Q: The target is the damage-inducible protein DinB from Bacteroidota: MSLKQGFLIELERETENTRRIVSRLKDEHLDWRPHVKSMTAGELAAHVVELHNWVHKALGQSVFDFKKHYTPFKPTNMNEISEVLEQGYAKNVEMINSLTDEDWSSMWTLCAGDHVIAEMPKVGAMRFIIQNHLIHHRGQLSLYLRLLDIPVPGIYGPSADDLSNG

The starting minibinder is: QKTSEEKAYDLLDQILDAIENDGADEEEAEEMIEEFMEETDLDSTMLEMLDMIMMLARLALFNKKLKQ

Predicted structure:
């Protein structure tokens, strides 16, 4: 199995997992936060979706300048969040299909202007900068659903809401 | 007057300079972010940016360690 094939399988499954969680939120939840120092549910959902989209925004080039290429995603409703997730998924599929095994092994530089922050193979960026980061925040979003009394979908295993429904 | 985004980029520069030039570690980077949070009215853009800034600071520290 090539890196391309493995990443396409992961992308499909992780995007589906994000879709199931994000789809549980409604516009009335967007401004709710569990604490003054925490993101709102809308901000956190947008952040998860934005991190998914680093696949197509960041991996097509050897240098990613955070000051030039990063723009926070600021949606005003859940339909916008869902649309960006799905449109981003299509672009992410195209990006992964365009990258050879050699491309995945090639060096990628993360900088902020004149500051070189990190250098790693693109496969490392895909793993540590993008996927692990979004999954961490998606785990937080599952907790937000519980705190809001919204049924939590099972992701890697069943949730209490799945088991109680039988 | 600076926007929330411009203030966040200034903080990032300050943290990266401290790591590169003053030997700042992870705890010192966290303290710089905490001080910024106390001195600045937080909005949604700022909290997302601060999450990214701390990730970038940790990557810079890790990368510096690898080059030694």
């Amino acid at each position: 199995m090539s890196l391309k094939q493995g990443f396409l399988i992961e992308l499909e499954r992780e995007t589906e997992n994000t879709r199931r969680i994000v789809s549980r939120l409604k516009d009335e939840h967007l401004d709710w936060r569990p604490h003054v120092k925490s993101m709102t549910a809308g901000e956190l959902a947008a952040h998860v979706v934005e991190l998914h989209n680093w696949v197509h925004k960041a991996l097509g080039q050897s240098v990613f300048d955070f000051k030039k290429h990063y723009t926070p995603f600021k949606p005003t409703n859940m339909n916008e969040i869902s649309e960006v997730l799905e449109q981003g998924y299509a672009k992410n599929v195209e990006m992964i299909n365009s990258l050879t095994d050699e491309d995945w092994s090639s060096m990628w530089t993360l900088c902020a202007g004149d500051h070189v922050i990190a250098e790693m193979p693109k496969v490392g960026a895909m793993r540590f900068i993008i996927q692990n980061h979004l999954i961490h925040h998606r785990g937080q979003l599952s907790l937000y659903l519980r705190l809001l009394d919204i049924p939590v979908p099972g992701i890697y295993g069943p949730s209490a809401d799945d088991l109680s429904n039988g | 007057q600076k926007t929330s985004e411009e203030k966040a980029y200034d903080l990032l520069d300050q943290i990266l300079d401290a790591i590169e030039n003053d030997g700042a570690d992870e705890e010192e980077a966290e303290e710089m972010i905490e001080e910024f949070m106390e001195e600045t009215d937080l909005d949604s853009t700022m909290l997302e940016m601060l999450d990214m800034i701390m990730m970038l600071a940790r990557l810079a520290l890790f990368n510096k360690k690898l080059k030694q």

A: All structures and binding effects here are computed predictions, not measurements.

Q: If the binder carries L47R/A60L, is its binding predicted to get stronger?

A: Yes, stronger, and this design becomes the current lead. In binder helix 3, L47 packs against the target's M39. R47 keeps that contact and adds a salt bridge to target E43, despite lying near the positive R33. L60 rests against target I117, which alanine only grazes. Either mutation could account for the gain.

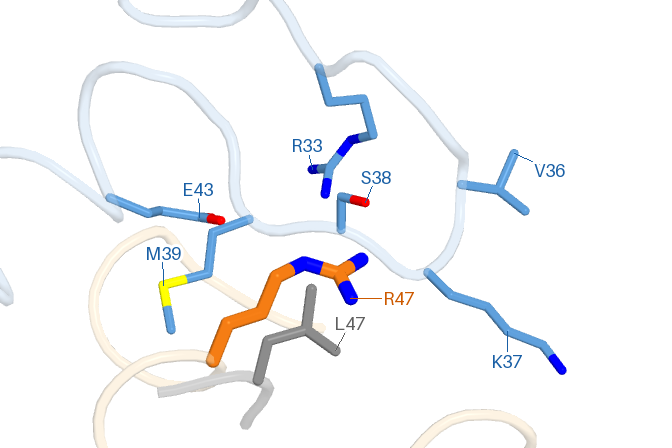
L47R beside target R33, M39 and E43, with the old side chain gray, the new one orange and target residues blue. Each close-up shows one of several predicted models, with close polar atoms joined by dashes; the text goes by what most predictions agree on, which may be fewer bonds.

Q: Is E48Q a predicted gain-of-affinity mutation?

A: Yes, modelled affinity improves, so it joins the lead. In helix 3, E48 hydrogen-bonds to target Y70 but sits near another negative charge, target E50. Neutral glutamine still packs on target H47 and bonds to the F73 backbone instead. Relief of charge repulsion is a likely reason.

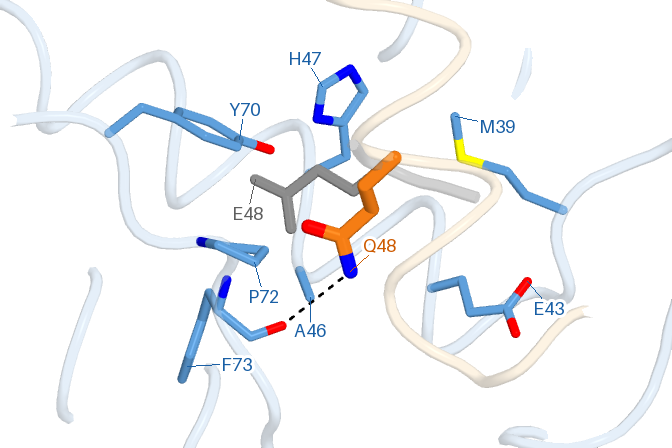
E48Q among target H47, Y70 and F73.

Q: Does L59M leave the target bound more firmly than the current lead does?

A: No, less firmly in the prediction. L59, in helix 3, lies against target I117 and I129. Methionine keeps I129 but trades I117 for L110. The branched, less flexible leucine may fit this hydrophobic patch better.

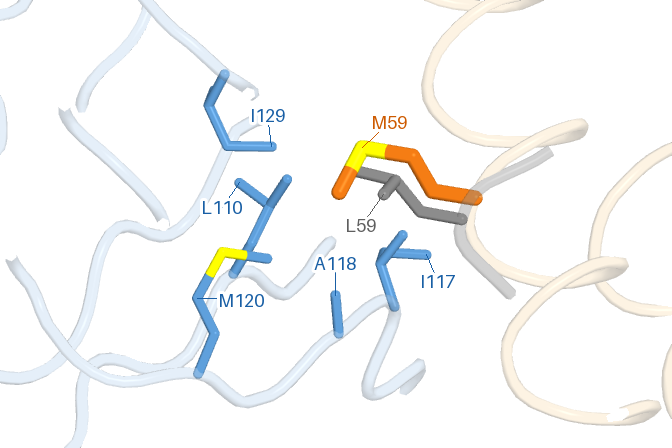
L59M with target L110, I117 and I129.

Q: Is the N63F version expected to be a better binder than the current lead?

A: No, they're on par, so the lead stands. Near the end of helix 3, N63 touches target A118 and hydrogen-bonds to the I117 backbone. Phenylalanine gives up the bond and adds packing on target M120, apparently an even trade.

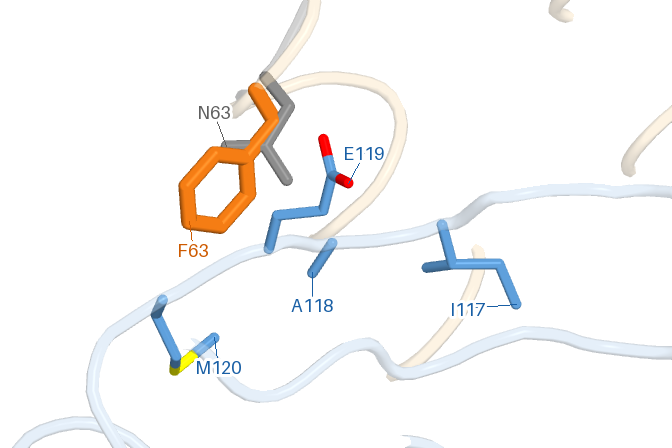
N63F near target I117, A118 and M120.

Q: With E20K, would binding get stronger?

A: No, it is predicted to weaken. In helix 1, E20 both packs against and hydrogen-bonds to target H115. Lysine retains only the bond, and the binder's R47 loses a bond to the target's V36 backbone. A carboxylate may be the better partner for this histidine.

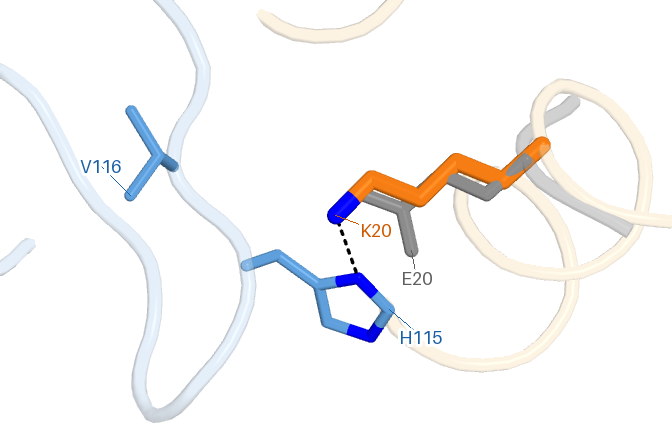
E20K beside target H115 and V116.

Q: Does L12F/N63S bring a gain in affinity?

A: No, predicted affinity falls sharply. In helix 1, F12 keeps leucine's contact with target F66 and adds A112. S63 preserves the bond to the target's I117 backbone but leaves A118, and the binder's D17 loses its bond to target H115. These modest changes don't explain so large a drop, and neither mutation can be singled out.

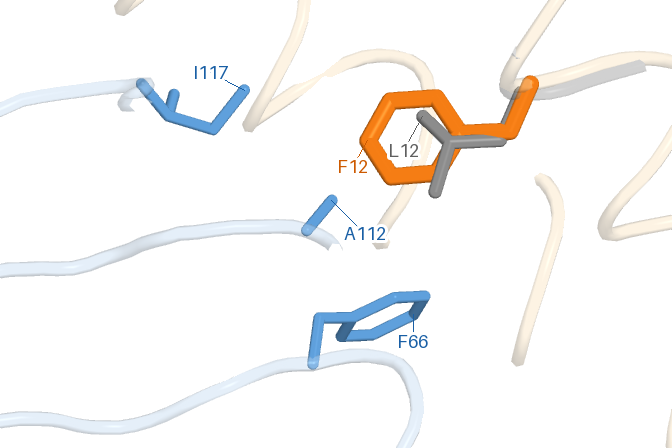
L12F with target F66, A112 and I117.

Q: Does M52I hold the target more firmly than the current lead?

A: No, just as firmly in the model. From helix 3, M52 reaches target H47, L51, W54, F66, Y70 and H133. The shorter isoleucine loses L51 and H133 but keeps the rest, which seems sufficient. The lead keeps methionine.

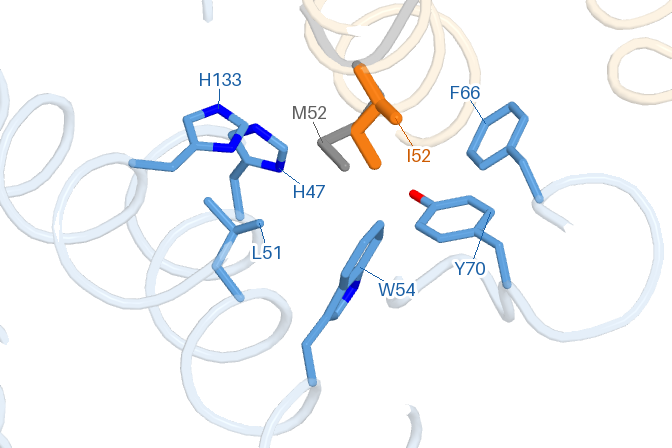
M52I among target H47, L51, W54, F66, Y70 and H133.

Q: Is the L56D design a better binder than the current lead?

A: No, it is predicted to be far poorer. L56, in helix 3, nestles against target F66, L110 and I117. With aspartate, the complex has no reliable predicted arrangement, so new contacts can't be described. Burying a charge among those nonpolar side chains is probably too costly.

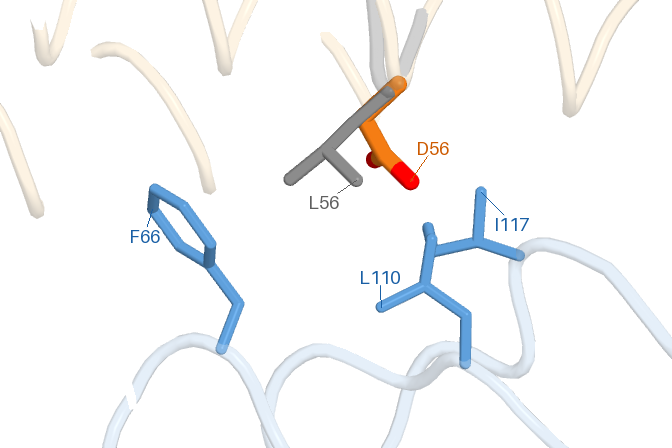
L56D, overlaid on the earlier design's pose, with target F66, L110 and I117.

Q: If the binder carries M55F, does binding strengthen?

A: No, predicted binding stays about the same, and the lead is unchanged. Both side chains pack from helix 3 against target I129 and H133. The binder's D51 loses its bond to H133, but the site appears to tolerate a hydrophobic ring.

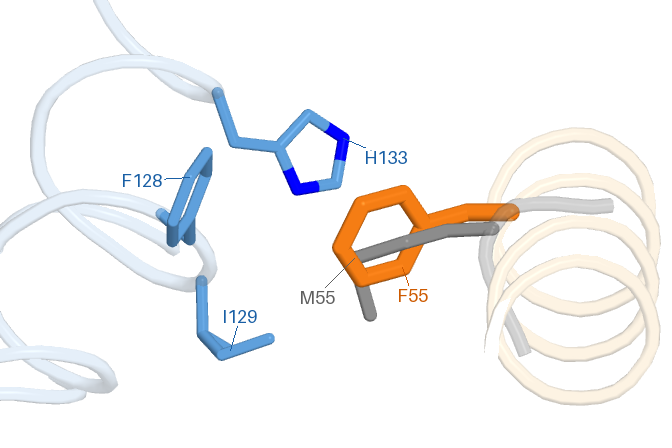
M55F near target F128, I129 and H133.

Q: Is S44K a gain-of-affinity mutation?

A: No, computed affinity is essentially unchanged, so it isn't kept. S44, in the loop before helix 3, only brushes target E43. Lysine forms a salt bridge with target D31, but such a pair may add little when water competes for both charges.

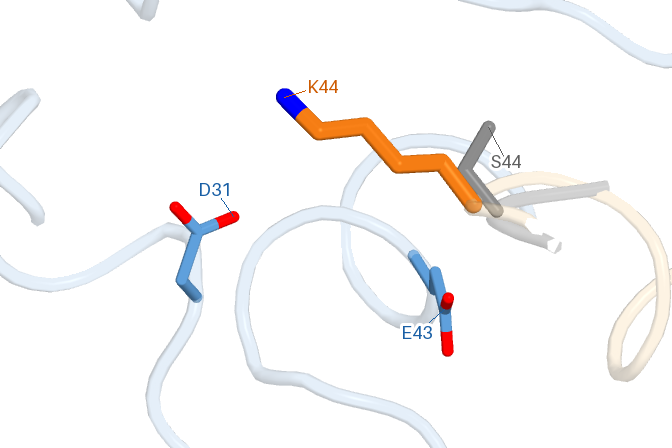
S44K with target D31 and E43.

Q: What about M55K: is the target held more firmly than by the current lead?

A: No, less firmly, by prediction. Lysine gives up methionine's packing on target I129 and hydrogen-bonds to target H47, H133 and H137, while the binder's D51 loses its bond to H47. Since phenylalanine is tolerated here, the new bonds probably fail to repay burying a charge and losing hydrophobic contact.

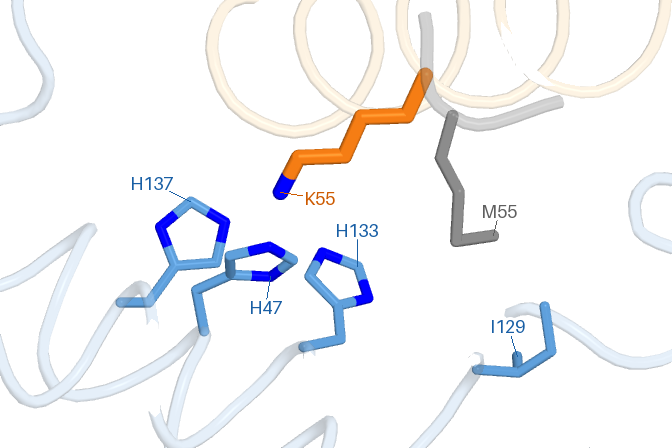
M55K among target H47, I129, H133 and H137.

Q: Does N63R make a better binder than the current lead?

A: Yes, it's the better binder in the prediction and becomes the lead. Arginine exchanges asparagine's contacts with target I117 and A118 for packing on V116 and a salt bridge to E119. Its length and positive charge seem to suit this strand, offering a pairing that phenylalanine and serine cannot.

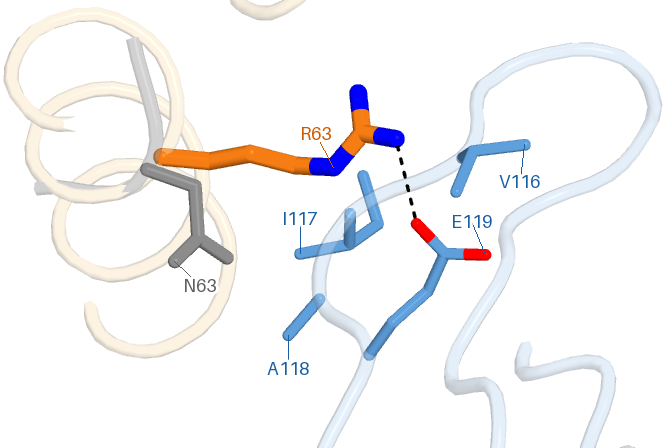
N63R along target V116, I117, A118 and E119.

Q: Would T45G strengthen binding?

A: Yes, predicted binding gets stronger, and the mutation is carried forward. T45, in the loop before helix 3, packs on target P72 and K74, which glycine hardly reaches. Elsewhere, binder Y9 gains a bond to the target's Y70 backbone, and binder Q48 gains packing on target M39 and E43. A smaller, more flexible residue may let the binder settle better.

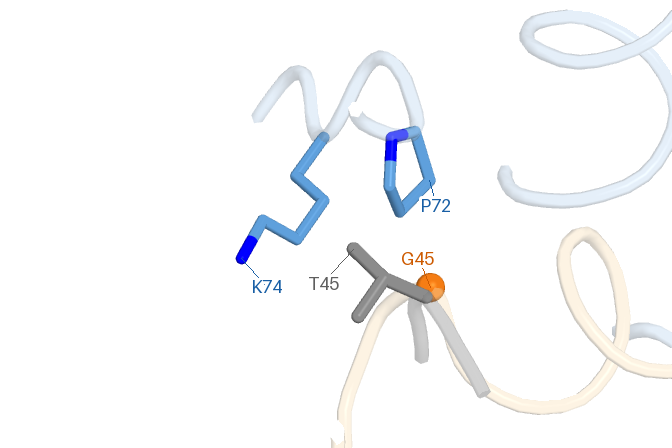
T45G beside target P72 and K74.

Q: Does D17S/D41P raise affinity?

A: No, predicted affinity is about the same, and neither is kept. In helix 1, D17 hydrogen-bonds to target H115, whereas serine makes only glancing contact. Binder loop position 41 has no consistent target contact as either residue. The lost bond may be dispensable, though the paired mutation could mask a cost.

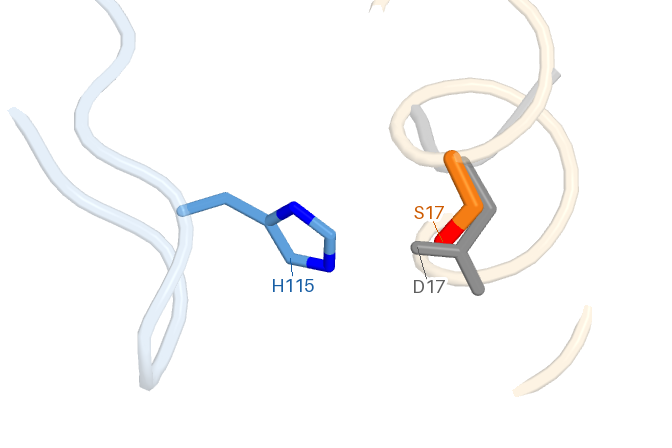
D17S beside target H115.

Q: Does D51G leave the target bound more firmly?

A: No, just as firmly in the model, so the lead stands. D51, in helix 3, packs on target M39 and hydrogen-bonds to H47, H133 and H137. Glycine has no lasting contacts, so the contacts alone don't explain the tie. Perhaps those bonds only just repay stripping water from aspartate.

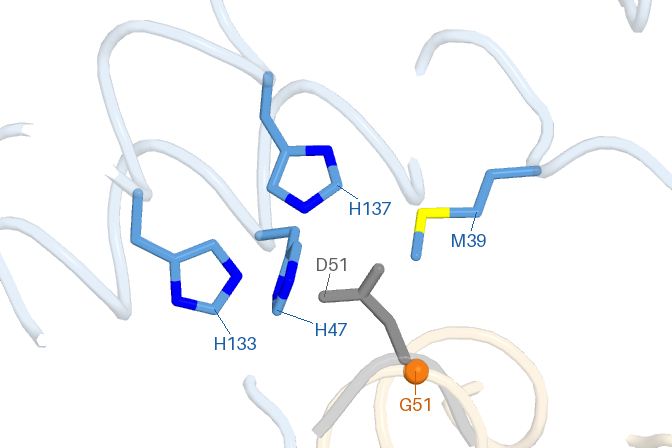
D51G with target M39, H47, H133 and H137.

Q: Is the L56A version a better binder than the current lead?

A: No, they're predicted to be on par, and leucine stays. Alanine still touches target F66 and I117 but no longer L110, while binder L12 gains contact with target A112. Set against the aspartate result, this suggests that being nonpolar matters more here than size.

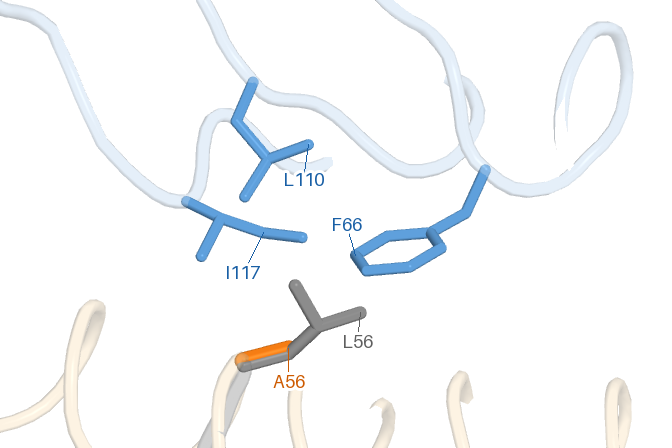
L56A with target F66, L110 and I117.

Q: If the binder carries S44P, does binding get stronger?

A: No, modelled binding stays about the same, so it isn't adopted. In the current lead, S44 rests against target K74, and proline does likewise. As with lysine, this loop position seems permissive.

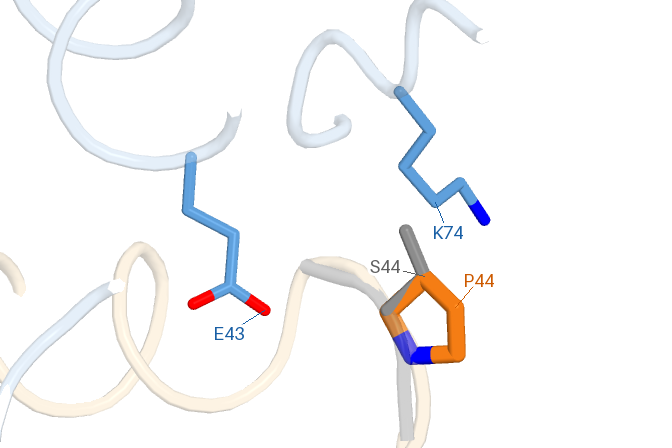
S44P near target E43 and K74.

Q: Is Y9F a gain-of-affinity mutation?

A: No, predicted affinity is essentially unchanged, and tyrosine stays. In helix 1, either ring packs against target F66 and K67. Phenylalanine lacks the hydroxyl that bonds to the target's Y70 backbone, so that bond seems to contribute little.

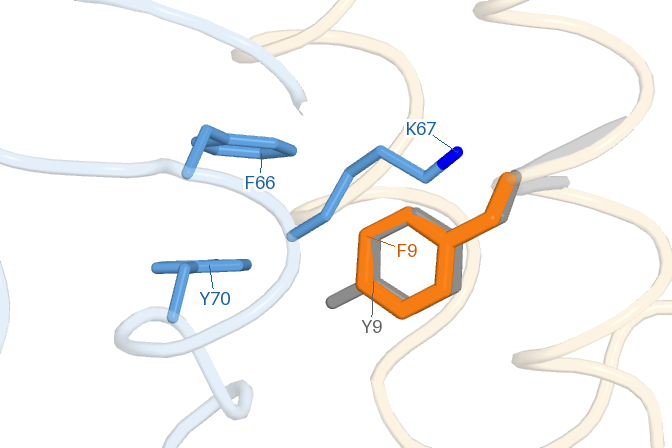
Y9F with target F66, K67 and Y70.

Q: Which design is best overall?

A: The one carrying T45G/L47R/E48Q/A60L/N63R. It is predicted to bind far better than the starting design, with a confidently modelled interface. Its sequence is: QKTSEEKAYDLLDQILDAIENDGADEEEAEEMIEEFMEETDLDSGMRQMLDMIMMLARLLLFRKKLKQ

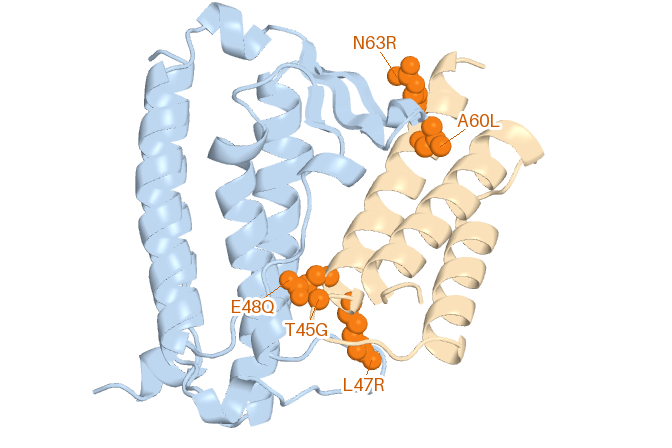
The final complex, with the target pale blue, the binder pale orange and the side chains that differ from the start as orange spheres.

Q: What does this target want from a binder?

A: The predictions favor a nonpolar face on helix 3, with binder positions 52, 55, 56 and 59 covering target W54, F66, L110, I117 and I129. Size can vary at 52, 55 and 56, while 59 prefers leucine to methionine. Helix 1 adds a ring at 9 against target F66 and K67, and glutamate at 20 against target H115.

Around that core, they favor neutral glutamine at 48 near target E50, arginine at 63 reaching target E119, and glycine at 45. R47 and L60 are supported only as a pair. Position 44 is tolerant, and the hydrogen bonds from binder Y9 and D51 appear optional.

They disfavor aspartate at 56 and the L12F/N63S combination most strongly, followed by lysine at 20 or 55, even where it makes hydrogen bonds.